Interviewer: A helical glutamine, surrounded by antibody loops, marks this site on a Cro/CI family transcriptional regulator from Snodgrassella.

The target sequence is: MELKSYLSQERGRSTNMARALNTSPGFITMIANGRKAVPPQKAVAIEQYTNGLVTRKDLRPLDYAKFWPELAD

The starting antibody Fv is: VH: EVQLVQSGAEVKKPGSSVKVSCKASGYTFNYYNLSWVRQAPGQGLEWMGEIIPLFGWTYYAQKFQGRVTITADESTSTAYMELSSLRSEDTAVYYCARFGLSLPATQDYWGQGTLVTVSS VL: NFMLTQPHSVSESPGKTVTISCTRSSGSDFSDFVQWYQQRPGSAPTTVIYRNTNRPSGVPDRFSGSIDSSSNSASLTISGLKTEDEADYYCQSRDFSKRIWVFGGGTKLTVL

How do they meet?

Designer: The structures and binding effects are model predictions, so experiments might show something different. Numbering is sequential along each chain, with binder residues marked VH or VL. That glutamine, target Q48, forms backbone hydrogen bonds with VH N30 and Y31 and lies against VH I52, L54 and F55. On one side, VL R94, F96 and R99 gather around target N51. On the other, VH Y32 reaches target R56 and E70.

Interviewer: Would VH Y32R with VL R99D count as affinity maturation?

Designer: No, it erodes predicted affinity. VH Y32 hydrogen-bonds to target R56 and E70, while VL R99 bonds to the backbone of target Y49 and rests on N51. The variant cannot be placed reliably. Arginine might repel target R56, and aspartate cannot replace a long hydrogen-bond donor.

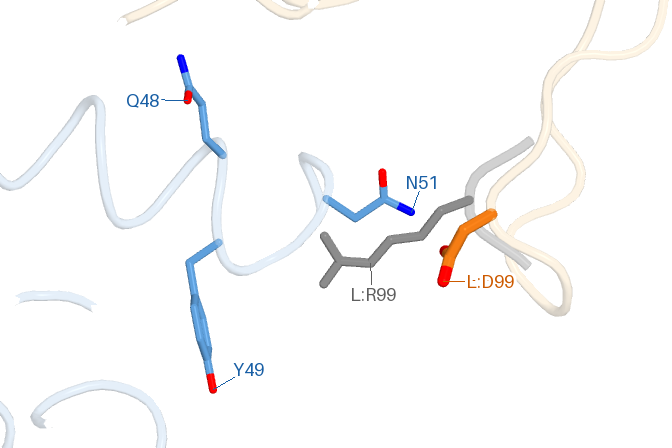
VL R99D is overlaid on the earlier pose, with the old side chain gray, the new one orange and target Q48, Y49 and N51 blue. Throughout, dashed lines are the polar contacts of just the one model drawn; some don't hold up in repeat predictions, and the text doesn't count them.

Interviewer: Describe the change with VH Y31T, VH Y32F and VL R99N.

Designer: Predicted affinity falls. The new arrangement is uncertain, but threonine probably covers less of target V44 than VH Y31 does. Phenylalanine lacks the hydroxyl of VH Y32, and asparagine lacks the reach of VL R99.

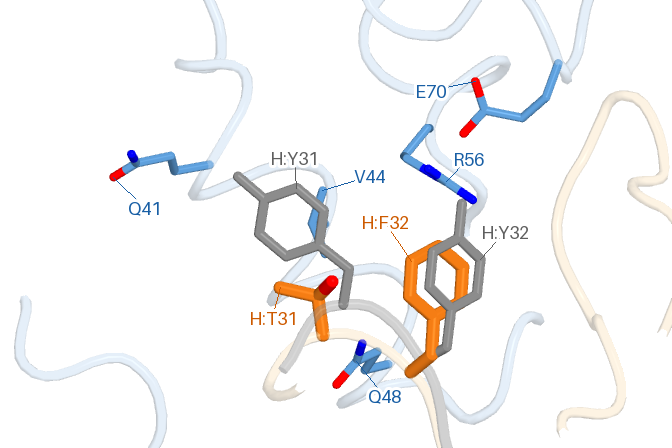
VH Y31T and Y32F are overlaid on the earlier pose near target V44, Q48, R56 and E70.

Interviewer: With VH L54F, VH F55W and VL R99E, would binding suffer?

Designer: Yes, it is predicted to suffer. VH L54 and F55 together cover target L21, A45, Q48 and Y49. Larger rings may crowd that patch, and glutamate reverses the charge of VL R99, but no dependable structure shows which matters.

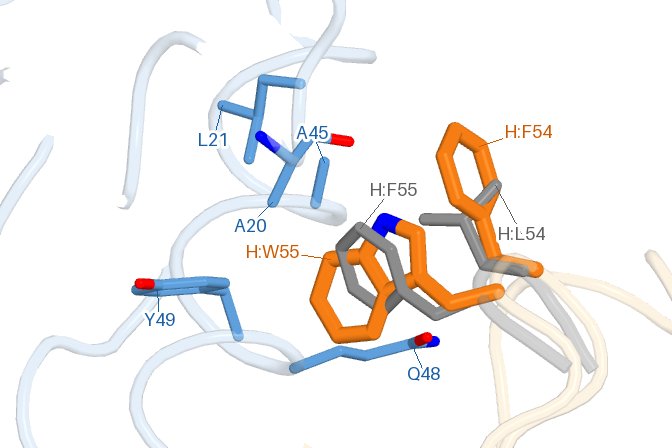
VH L54F and F55W are overlaid on the earlier pose beside target L21, A45, Q48 and Y49.

Interviewer: What affinity change is expected from VH I52P, L103H and T106S?

Designer: None to speak of, so the starting design remains the current lead. VH P52 still meets target Q48, and VH S106 grazes target E70 and L71 as threonine does. VH H103 trades packing on target T55 for a light touch on K57. Gains and losses elsewhere may cancel.

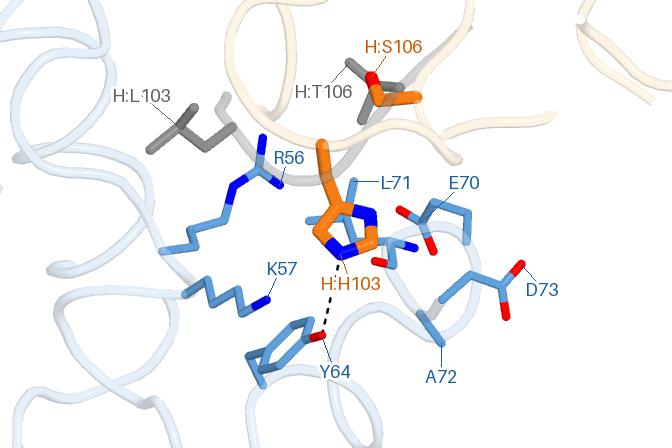
VH L103H and T106S appear with target K57, E70 and L71.

Interviewer: Which direction does binding move with VH A105R and VL R99H?

Designer: Downward, in the prediction, with no trustworthy pose. VH A105 has no stable contact to lose, though arginine adds bulk and charge. Histidine may be too short to reach the target Y49 backbone as VL R99 does.

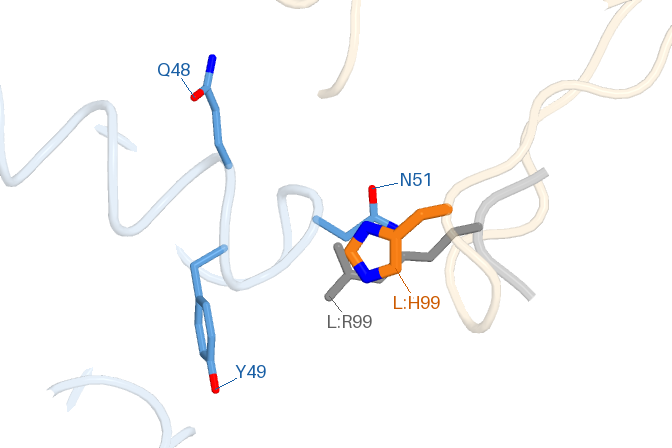
VL R99H appears beside target Q48, Y49 and N51.

Interviewer: Do VH N30H, Y32R and T106M weaken the interaction?

Designer: Yes, the modelled interaction weakens, and its geometry is unresolved. The bonds from VH Y32 to target R56 and E70 are again at risk. However, enlarging VH N30 beside target Q48, or VH T106 beside target L71, could also contribute.

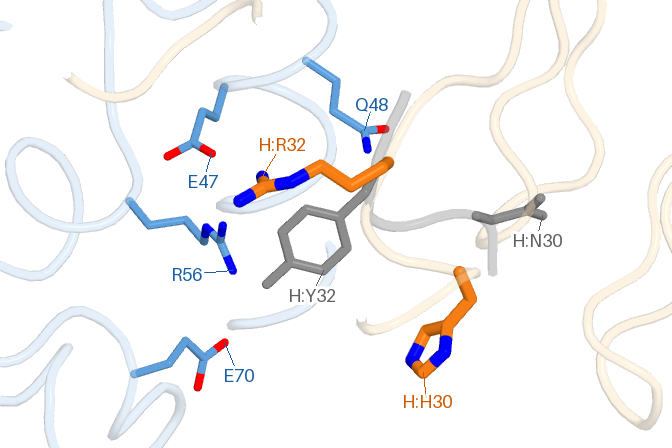
VH Y32R and N30H are shown with target Q48, R56 and E70.

Interviewer: Would VH P104F with VL R99Q mature affinity?

Designer: No, computed affinity erodes. VH P104 sits against target L71, where a phenyl ring may not fit, and glutamine gives up the charge and length of VL R99. The new contacts are too uncertain to separate these effects.

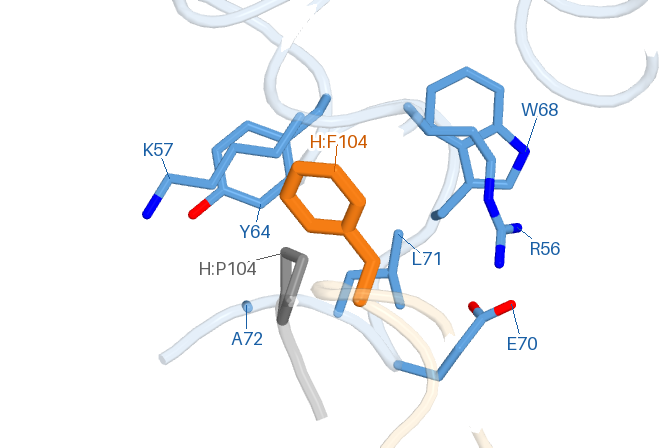
VH P104F is overlaid on the earlier pose among target K57, Y64, W68 and L71.

Interviewer: Describe the effect of VH G100F and L103R.

Designer: Predicted affinity rises, making this the current lead. VH F100 lies against target L71, where glycine offers no lasting contact, so covering that hydrophobic side chain plausibly helps. VH R103 only brushes target T55 and K57, whereas leucine packs against T55. VH N33 also gains a hydrogen bond to target Q48. Neither substitution can take sole credit.

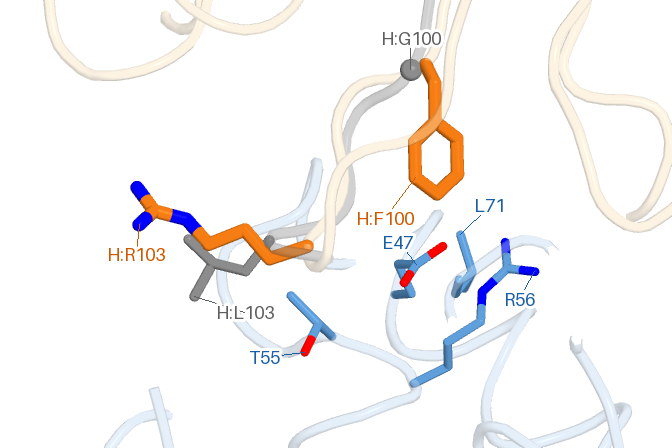
VH G100F and L103R appear with target E47, T55, R56 and L71.

Interviewer: Would binding suffer with VH R103Y and VL R99F?

Designer: Yes, predicted binding suffers badly, and no reliable pose emerges. VH R103 has only light contacts, but VL R99 now bonds to the backbones of target Q48 and Y49. A phenylalanine side chain cannot do that, which makes it the likelier cause.

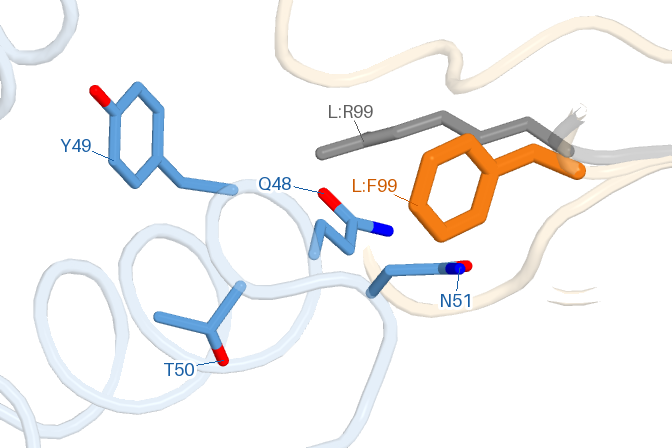
VL R99F is overlaid on the earlier pose beside target Q48, Y49, T50 and N51.

Interviewer: What is the expected affinity change for VH L54G and P104H?

Designer: A decrease. VH L54 covers target Q41, V44 and A45, while glycine merely skims Q41, and neighbouring VH F55 loses its packing on target Q48 and Y49. VH H104 gains a hydrogen bond to target T55 but gives up proline's contacts with Y64, L71 and D73. The new bond apparently cannot repay the lost packing.

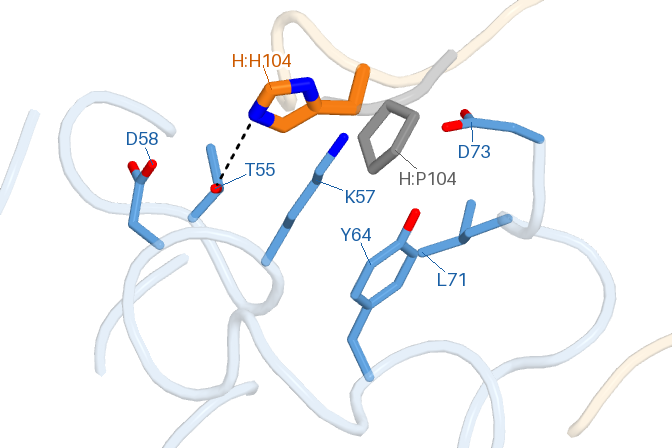
VH P104H is shown among target T55, K57, Y64, L71 and D73.

Interviewer: Which way does binding move with VH W57F and L101E?

Designer: Sharply downward, as modelled. VH W57 rests on target A20 and Y49, and VH L101 on target N51. The variant's placement is unclear, but a smaller ring may cover less surface, and glutamate may bring negative charge near target E47.

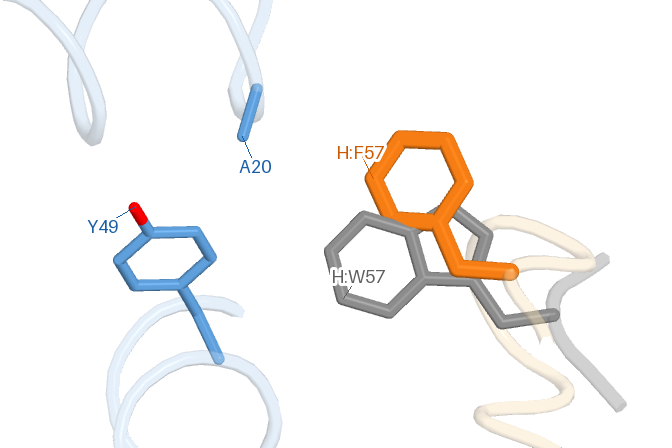
VH W57F appears beside target A20 and Y49.

Interviewer: Do VH S102D and VL F96R weaken the interaction?

Designer: Yes, they are predicted to weaken it. VH S102 hydrogen-bonds to target E47, whereas aspartate loses that bond and lies against G52, perhaps because the carboxylates repel. VL R96 keeps the backbone bond to target N51, adds another bond there and touches L53, yet the pair still loses ground.

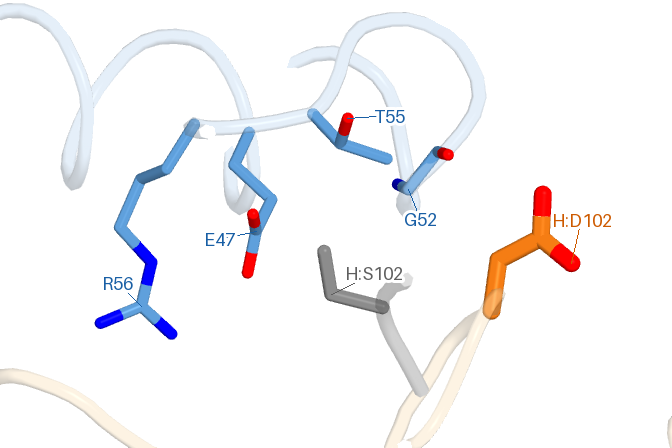
VH S102D is shown with target E47, G52, T55 and R56.

Interviewer: Would VH P53I with VL F96Y be affinity-maturing?

Designer: Yes, predicted affinity matures, and this becomes the current lead. The direct contacts don't explain it: VH position 53 has no stable contact either way, and VL Y96 keeps the same backbone bond to target N51. The loops may settle differently, since VH F55 gains target A20 and VH R103 gains a backbone bond to target T55.

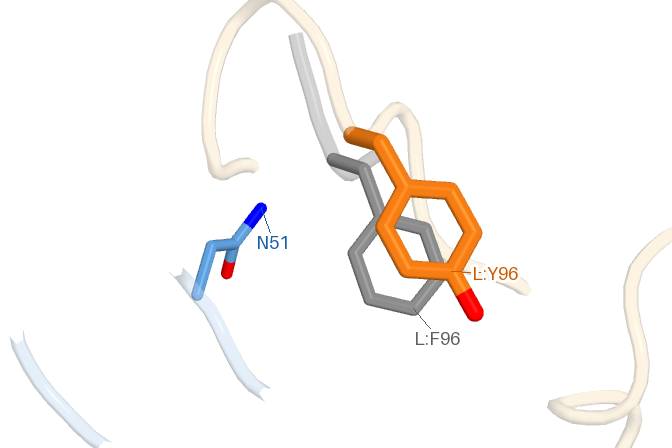
VL F96Y appears beside target N51.

Interviewer: Describe the change with VH W57I and L101S.

Designer: Predicted affinity falls steeply, leaving no credible pose. Isoleucine removes the broad ring that VH W57 lays on target Y49. VH L101 only grazes target N51 and G52 here, but its bulk may support the loop in a way serine cannot.

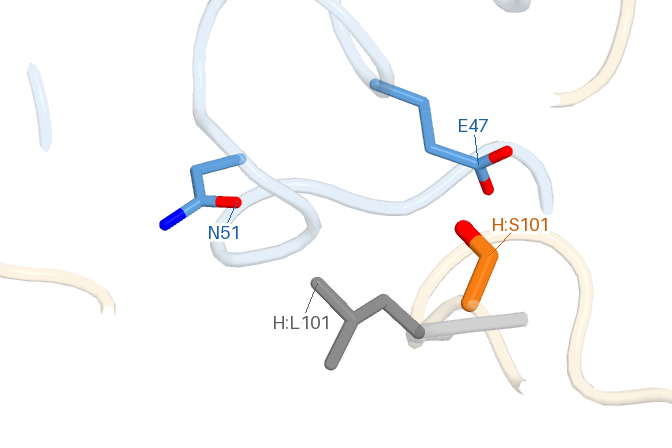
VH L101S is overlaid on the earlier pose near target E47 and N51.

Interviewer: If VH N33P and I52V were made, would binding suffer?

Designer: No, predicted binding improves, and both join the current lead. VH P33 brushes target Q48 and VH V52 packs against it, just as their predecessors do, while VH Y32 loses packing on target E70. The contacts don't account for the gain, though proline might stiffen its loop usefully.

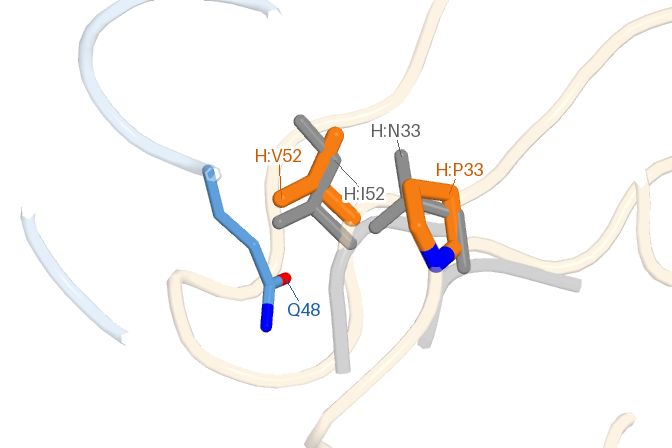
VH I52V and N33P are shown with target Q48.

Interviewer: What affinity change is expected from VH F99V, VH P104G and VL W101F?

Designer: An increase, so all three enter the current lead. None of the new residues steadily touches the target, and glycine surrenders proline's packing on target K57, Y64 and L71. However, VH F100 now meets target E70, and VH L101 meets target E47 and Q48. Smaller neighbours may let CDR-H3 sit closer.

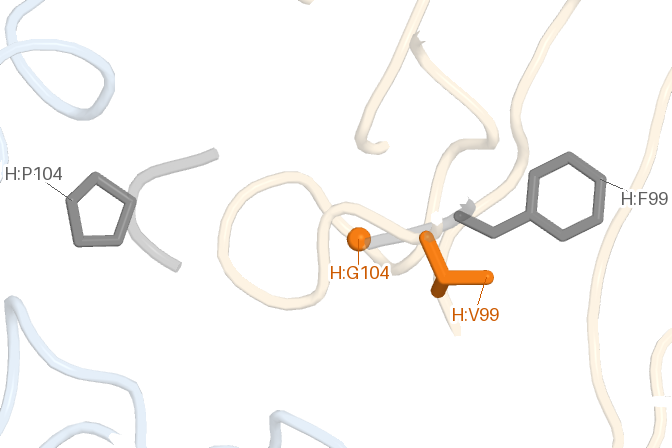
VH P104G and F99V appear with the old binder overlaid on the new pose and no target residue close enough to draw.

Interviewer: Which direction does binding move with VH N30P and VL R99Y?

Designer: Downward, by prediction. VH P30 retains the backbone bond to target Q48. VL Y99 still bonds to the backbone of target Y49 and rests on N51, but lacks arginine's bond to the Q48 backbone. That loss may matter, as may proline's rigidity.

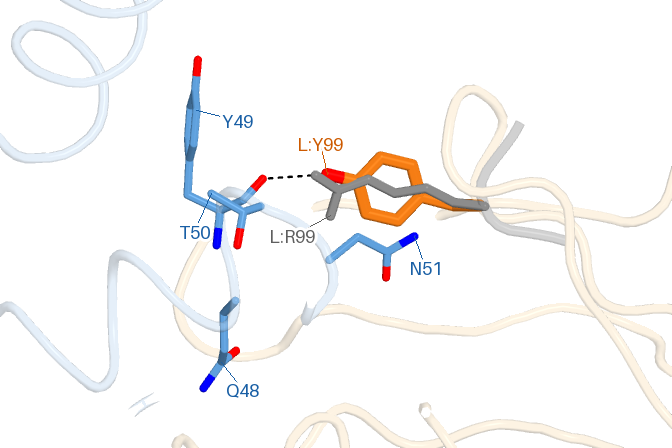
VL R99Y appears beside target Q48, Y49, T50 and N51.

Interviewer: Which design comes out best overall?

Designer: The one carrying VH N33P, I52V, P53I, F99V, G100F, L103R and P104G, with VL F96Y and W101F. It is predicted to bind far better than the start, and its interface is modelled with confidence.

Its sequence is: VH: EVQLVQSGAEVKKPGSSVKVSCKASGYTFNYYPLSWVRQAPGQGLEWMGEIVILFGWTYYAQKFQGRVTITADESTSTAYMELSSLRSEDTAVYYCARVFLSRGATQDYWGQGTLVTVSS VL: NFMLTQPHSVSESPGKTVTISCTRSSGSDFSDFVQWYQQRPGSAPTTVIYRNTNRPSGVPDRFSGSIDSSSNSASLTISGLKTEDEADYYCQSRDYSKRIFVFGGGTKLTVL

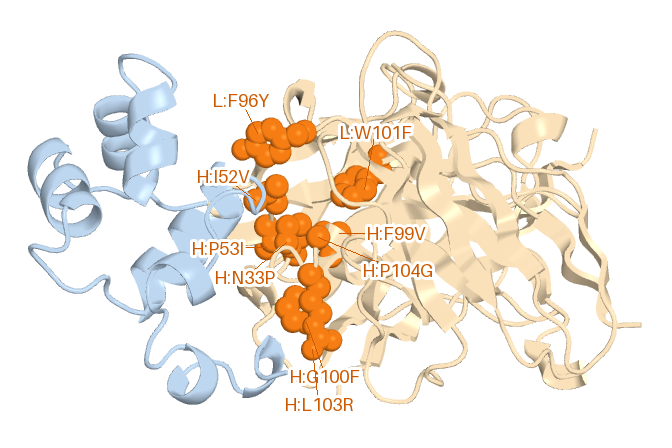
The final complex shows the target in pale blue and the binder in pale orange, with side chains that differ from the start as orange spheres.

Interviewer: What does this target want from a binder?

Designer: The predictions favor enclosing target Q48 with backbone hydrogen bonds from VH N30 and Y31 and hydrophobic side chains at VH 52, 54, 55 and 101, with VH W57 covering target Y49. They favor a ring at VH 100 against target L71, and hydroxyls at VH 32 and 102 for target E70 and E47. Around target N51, they favor VL R94, an aromatic at VL 96, and VL R99, whose long side chain bonds to the Q48 and Y49 backbones. Smaller residues at VH 99, VH 104 and VL 101 appear helpful as a group.

They disfavor acids at VH 101 or 102, shrinking VH L54 or W57, and replacing VH Y32 or VL R99. Every design changes several residues, so each preference is an inference. The most consistent is to keep arginine at VL 99, since every design that replaces it is predicted to bind less well.